Interviewer: The target is dihydrofolate reductase: MPSNTGITATGAIPIRAAIVAMSANRVIGQAGGLPWHYPEDLKRFKRLTLDTTIIMGRRTWESIGSKALPGRQNKVITRTILNHVPCFSSVQAALDSCSGDIWFIGGAQLYIEALKYCNFVDVTWVPDQVEGENLVYFPELDRSLWDAGPRLAFATDPRLACQRFTRR

The starting minibinder is: MTKEEMIEAVKKRAEEYKDNEKVQELFKKLFSDEKFRENPRGFFMYLALNDDLTPEQMIDALEHQLKKNAE

Co-folded model of the target and the binder:
């Protein structure tokens, strides 16, 4: 039995979730960056992640400008040393440093490692069809392990829909 | 988005700070910066993810980006 020397006083479990925008065929990126831009999804991302911890891989850190997003604790999984942001060599090490709600924000390698820690996955479905080479995908969610919630169109941009997948 | 579209979005965002001389000075330096012109994505995304930066926060972001590009 692992040692369980700490006891929480609450019955509530903090959020541990992935948040991602992807195409119907699960594309989340392409060489050189994302092929789309949806401001209403970015506003939703901000609203959901404020006052939480966001965990990301190095490429995602670079893709947001290598500067911490305000109003959230920013943590990066990388084996290199980065200035001005806490770095961890593994998802588990980053999680051991956290005490509140946690969002994994990408990229693909982070999602692959992190999904086993997640209560749910928050998906924004984008309408784009992305074809070609060097595509980056969100890992396929095994439907024996994940329940699909309702797919809800964005009121502010009906091209987009959100859907949460909850661990069974 | 193409890099040209990202640069135009950043230029449009700069108009929100038209009354701040320091912000405008820094944006002019950014738009002349070769590294930004060749790869605007990181700064574009930072601004897109932060739709409500104060002038002081914008100055900090611009200075950070210009310093990084000089390295």
């Amino acid at each position: 039995m692992p040692s369980n020397t700490g006891i929480t006083a609450t019955g509530a479990i903090p959020i541990r979730a992935a948040i991602v925008a992807m195409s119907a065929n699960r594309v989340i990126g392409q060489a050189g960056g994302l092929p789309w831009h949806y401001p209403e999804d970015l506003k939703r991302f901000k609203r959901l992640t404020l006052d939480t911890t966001i965990i990301m891989g190095r490429r995602t850190w670079e893709s947001i400008g290598s500067k911490a997003l305000p109003g959230r604790q920013n943590k990066v999984i990388t084996r290199t040393i980065l200035n001005h942001v806490p770095c961890f060599s593994s998802v588990q090490a980053a999680l051991d440093s956290c005490s509140g709600d946690i969002w994994f924000i990408g990229g693909a390698q982070l999602y692959i490692e992190a999904l086993k820690y997640c209560n749910f996955v928050d998906v924004t479905w984008v309408p784009d069809q992305v074809e070609g080479e060097n595509l980056v995908y969100f890992p396929e969610l095994d439907r024996s392990l994940w329940d699909a919630g309702p797919r809800l169109a964005f009121a502010t941009d009906p091209r987009l829909a959100c859907q949460r997948f909850t661990r069974r | 988005m193409t890099k040209e579209e990202m640069i135009e979005a950043v230029k449009k965002r700069a108009e929100e700070y038209k009354d701040n001389e320091k912000v405008q000075e820094l944006f002019k330096k950014l738009f002349s910066d070769e590294k930004f012109r060749e790869n605007p994505r990181g700064f574009f995304m930072y601004l897109a993810l932060n739709d409500d930066l104060t002038p002081e926060q914008m100055i900090d972001a611009l200075e950070h980006q210009l310093k990084k590009n000089a390295e």

Where do they meet?

Designer: Binder helix 4 lies against the target's hydrophobic L42, F45, I64 and L69, while helix 5 meets the target loop at G65 to K67. Binder aspartates pair with target K46 and K67. All structures and outcomes here are model predictions, and real binding may differ.

Interviewer: Trial 1 mutates the binder with G42→P. What happens?

Designer: It ranks far worse than the start. G42, in helix 4, only grazes target E62 to G65, and the variant has no reliable docked position. Proline can strain a helix, though that cause is uncertain here.

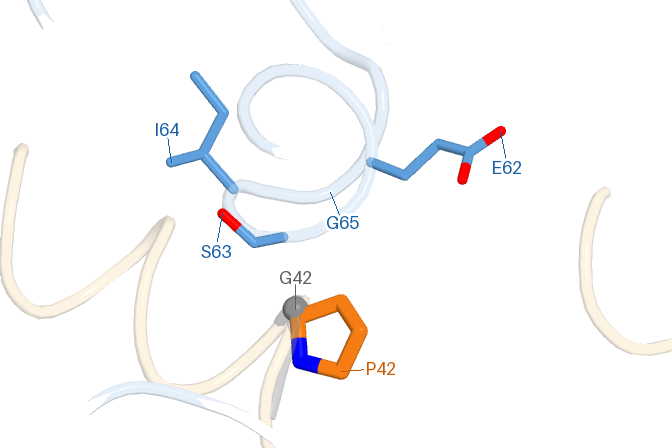
G42→P near target E62 to G65, with the old side chain gray, the new one orange and target residues blue. These views use one predicted model apiece and draw its polar contacts as dashes; the discussion ignores those that don't recur across predictions.

Interviewer: Trial 2 is K28→E.

Designer: Computed binding goes up, making this the best design so far. Neither residue at this helix 2 position keeps a steady hold on the target, so contacts don't explain the gain.

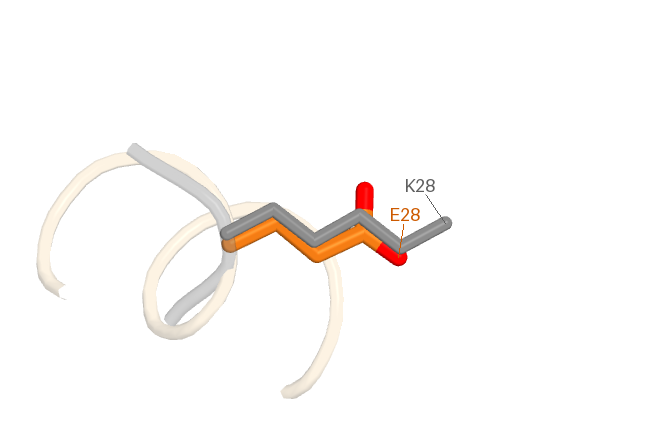
K28→E, with no target residue close enough to draw.

Interviewer: What about trial 3, A48→K/D52→S/K68→L?

Designer: It scores far below the best design so far, with no dependable pose. It removes D52's salt bridge to target K46 and K68's hydrogen bond to the target's G65 backbone, and puts a long lysine near target L42. Any of these could matter.

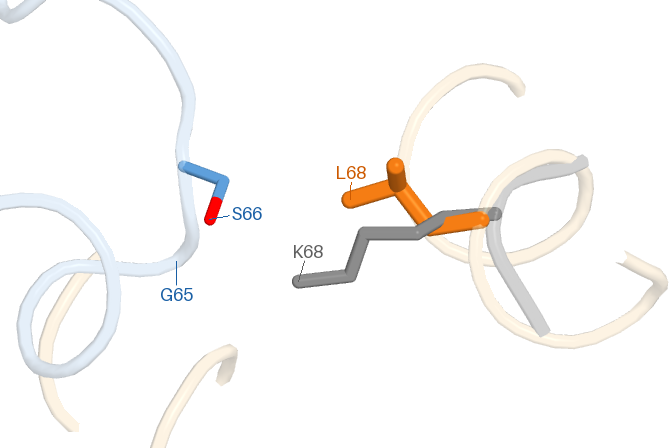
K68→L overlaid on the earlier pose, beside target G65 and S66.

Interviewer: Trial 4 tries A48→S.

Designer: This is expected to be a much stronger binder, and it is carried forward. Serine adds a hydroxyl in helix 4 but only brushes target H37 and L42, as alanine does. The contacts leave the improvement unexplained.

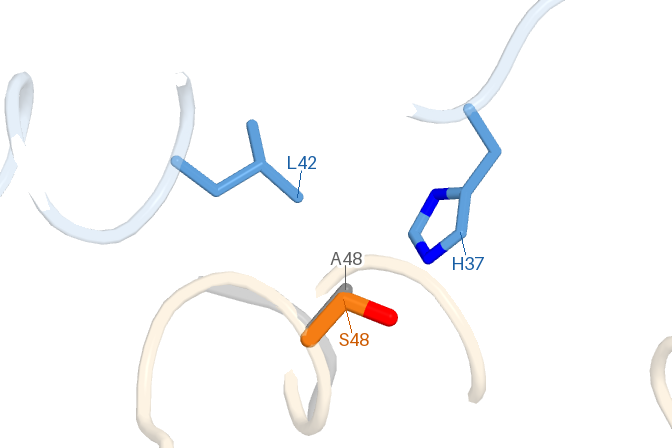
A48→S beside target H37 and L42.

Interviewer: And R41→E, in trial 5?

Designer: It ranks about the same, so R41 stays. The helix 4 arginine hydrogen-bonds to the target's G32 backbone, whereas glutamate just skims target S63. Binder M45 gains packing on target I64, which may compensate, and binder K68 shifts its hydrogen bond from target G65 to S66.

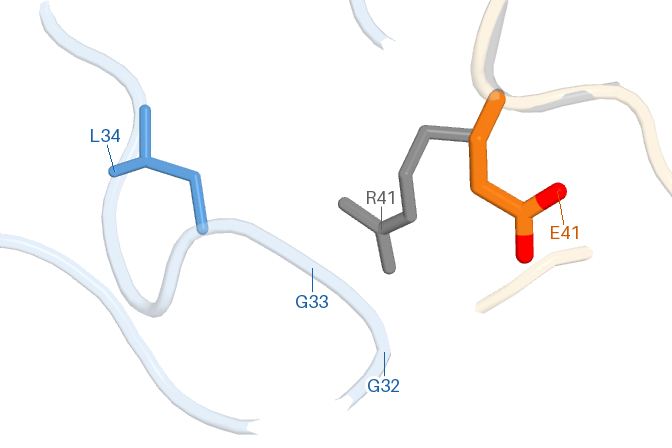
R41→E near target G32, G33 and L34.

Interviewer: Trial 6 combines G42→P/P55→D/K67→E.

Designer: It ranks better, and all three mutations join the best design so far. P42 grazes the same residues as glycine, and binder positions 55 and 67, in helix 5, have no steady target contact. Elsewhere, binder Y46 gains packing on target I64, and H64 and K68 on target S66, while K68 loses its bond to G65. No single mutation can take the credit, but proline 42 is evidently tolerated in this changed background.

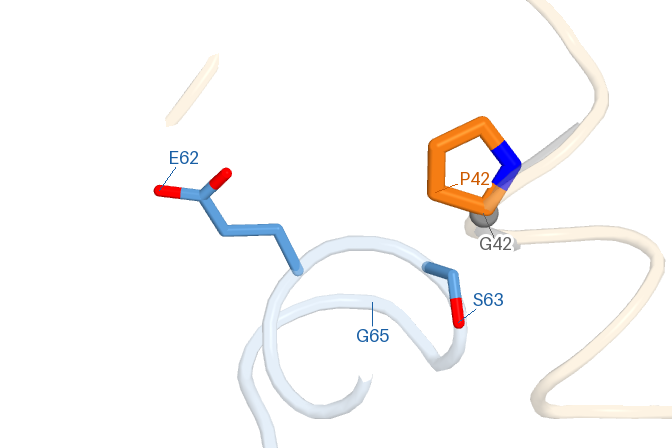
G42→P beside target E62, S63 and G65.

Interviewer: How does D60→S fare in trial 7?

Designer: Computed binding drops sharply. In helix 5, D60's salt bridge with target K67 becomes a neutral hydrogen bond. Binder H64 gains a bond to the target's G65 backbone, but that apparently cannot replace the charge pair.

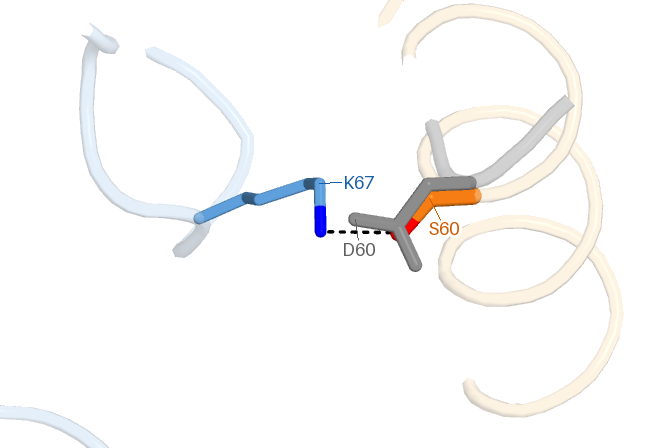
D60→S beside target K67.

Interviewer: Trial 8 is F44→Y/Y46→F/L49→D.

Designer: It ranks far worse and has no credible pose. In helix 4, F44 rests on target H37, Y46 hydrogen-bonds to the target's A68 backbone, and L49 nestles among target L42, F45, I64 and L69. Losing Y46's hydroxyl or burying an aspartate could be costly, but the trial doesn't separate the effects.

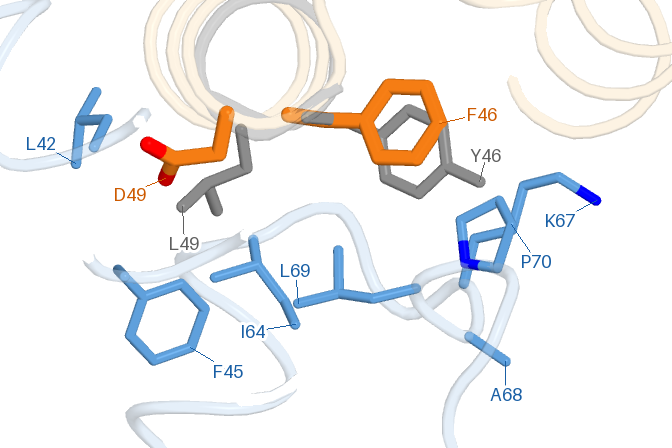
L49→D and Y46→F overlaid on the earlier pose, near target L42, F45, I64, A68 and L69.

Interviewer: What does trial 9, Y46→M/D60→N/K68→S, do?

Designer: It is expected to be a much weaker binder, and its placement is uncertain. It gives up the tyrosine ring lying against target I64, K67 and L69, the charge facing target K67, and the long side chain reaching target S66. The charge loss echoes trial 7, though all three may contribute.

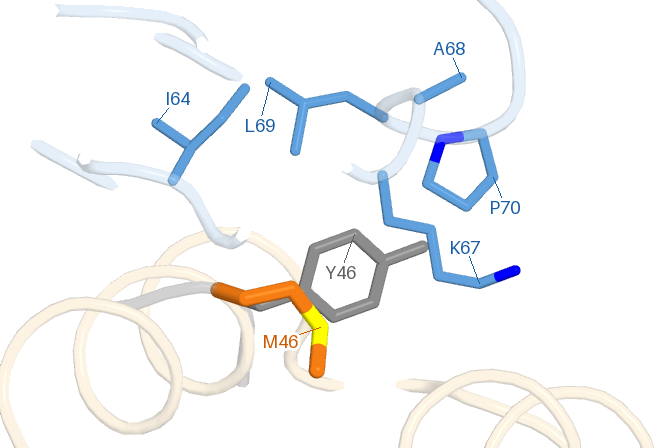
Y46→M near target I64, K67, A68 and L69.

Interviewer: Trial 10 makes F44→W.

Designer: Computed binding is essentially unchanged, so F44 remains. Both rings lie against target H37, suggesting room for a larger aromatic. Binder M45 picks up packing on target I64, while binder H64 loses its packing on target S66.

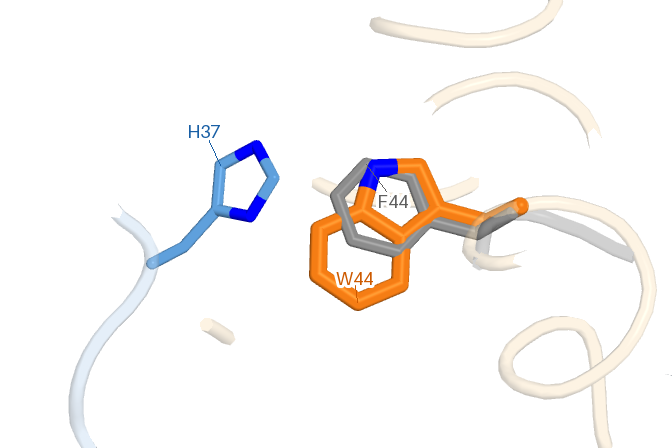
F44→W beside target H37.

Interviewer: And trial 11, M45→H/L49→E/K68→R?

Designer: That scores far below the best design so far, without a trustworthy pose. M45 only lightly touches target L42, S63 and I64, and arginine retains K68's charge. A carboxylate in L49's hydrophobic seat is a plausible culprit, but it isn't isolated.

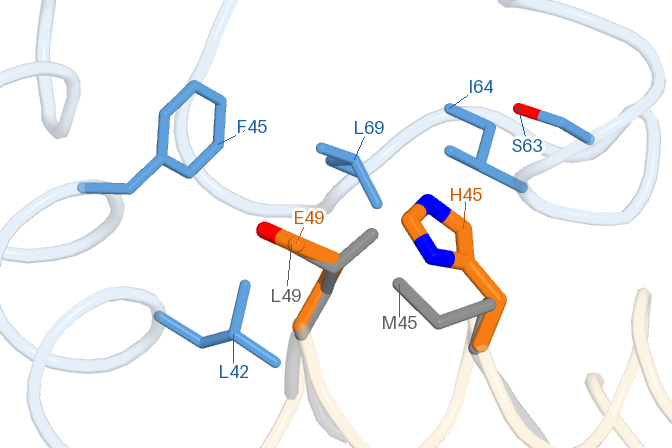
L49→E and M45→H overlaid on the earlier pose, near target L42, F45, I64 and L69.

Interviewer: Trial 12 is L49→W.

Designer: It ranks far worse. Tryptophan touches the same target residues as leucine: L42, F45, I64 and L69. Since both are hydrophobic, I infer that this patch also cares about size and shape.

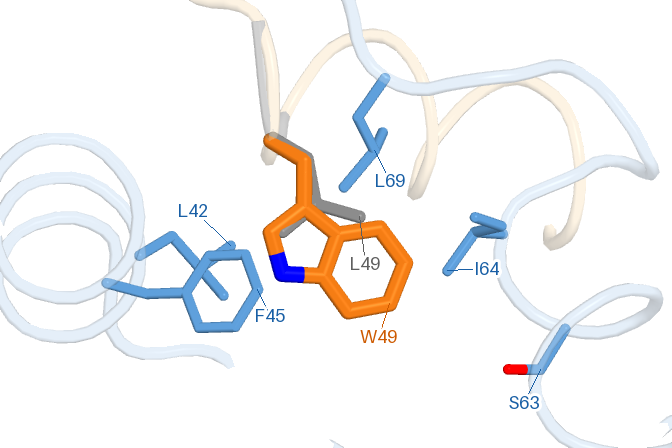
L49→W among target L42, F45, I64 and L69.

Interviewer: How about Y46→H/S48→W/Q65→I, in trial 13?

Designer: Computed binding falls steeply, and no clear docking emerges. Histidine may not reproduce Y46's packing and bond to target A68, and tryptophan may crowd target H37 and L42. Q65, in helix 5, has only glancing contact with target G65. The blame can't be divided.

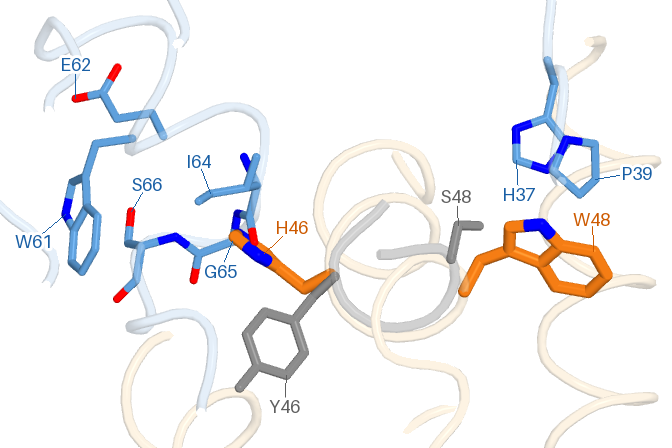
Y46→H and S48→W overlaid on the earlier pose, near target H37, P39, I64 and G65.

Interviewer: Trial 14 tries L53→E.

Designer: It is expected to be a weaker binder. Either residue at this loop position merely brushes target P70, but binder Y46 loses its packing on target I64 and its bond to the A68 backbone. Leucine may help hold that tyrosine in place.

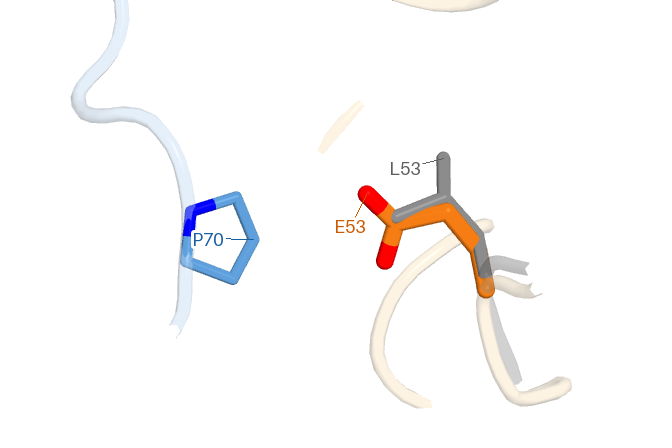
L53→E beside target P70.

Interviewer: What comes of trial 15, R41→S/N50→F/H64→Y?

Designer: It ranks far worse, with no convincing pose. R41's contacts with target G32 and G33 are at stake, as are H64's with target S66 and K67. Phenylalanine also adds bulk to the binder loop near target L69, P70 and R72. Which matters most is unresolved.

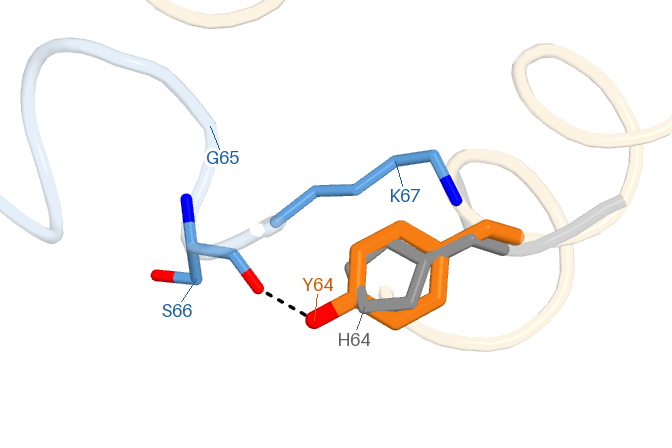
H64→Y near target G65, S66 and K67.

Interviewer: Trial 16 is D52→Y/A61→K/Q65→P.

Designer: Computed binding goes down a long way. Tyrosine forfeits D52's salt bridge to target K46, and binder H64 loses its hold on target S66 and K67, perhaps because proline disturbs helix 5. New interactions form, from K61 to the target's G65 backbone and from binder E67 to target K67, but seemingly don't compensate.

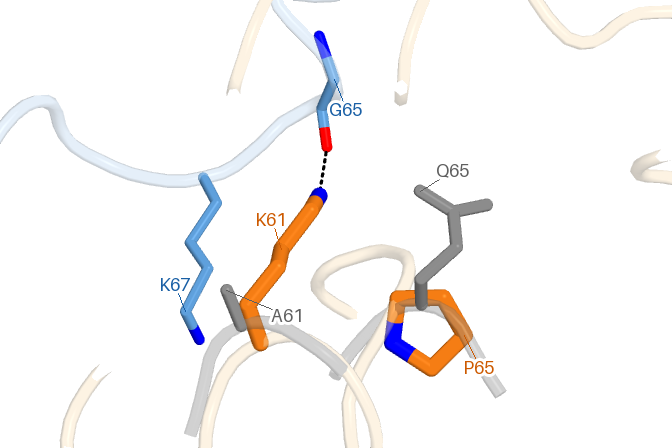
A61→K and Q65→P near target G65 and K67.

Interviewer: And H64→W, in trial 17?

Designer: It scores about level, so H64 stays. Tryptophan preserves the contacts with target S66 and K67, adds a bond to the target's G65 backbone and reaches target H84. Extra contacts bring no clear predicted gain here.

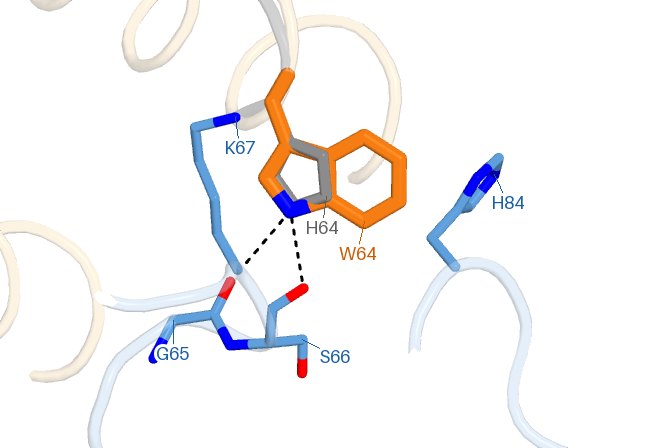
H64→W near target G65, S66, K67 and H84.

Interviewer: Which design is best overall?

Designer: The one from trial 6, carrying K28→E/G42→P/A48→S/P55→D/K67→E. It ranks far better than the start, and its interface is confidently predicted.

Its sequence is: MTKEEMIEAVKKRAEEYKDNEKVQELFEKLFSDEKFRENPRPFFMYLSLNDDLTDEQMIDALEHQLEKNAE

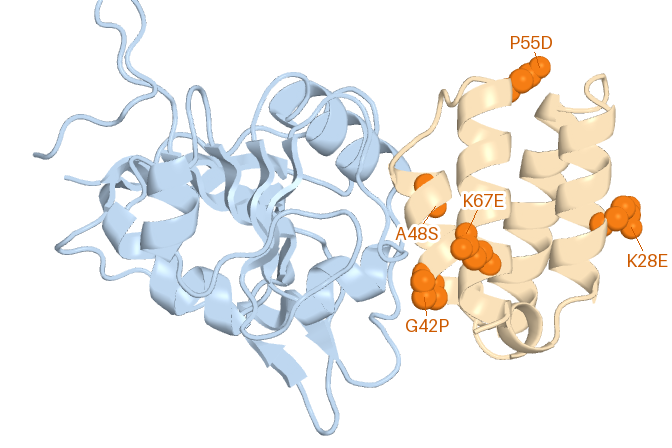
The final complex, with the target pale blue, the binder pale orange and side chains changed from the start as orange spheres.

Interviewer: So what does this target want from a binder?

Designer: The predictions favor a medium-sized hydrophobic residue, leucine, at binder position 49, against target L42, F45, I64 and L69. Beside it, Y46 supplies a ring and a backbone hydrogen bond, although it is never mutated alone. Negative charge at 60 suits target K67, and D51 and D52 similarly pair with target K46.

Around that core, position 44 accepts phenylalanine or tryptophan against target H37, and 64 accepts histidine or tryptophan against target S66 and K67. Serine is favored over alanine at 48. The same design also has K68 on target S66 and a replaceable R41 on target G32.

The predictions argue against tryptophan at 49, serine at 60 and glutamate at 53. Acids at 49, large residues at 48 and losing D52 also look risky, but that evidence comes only from combined mutations.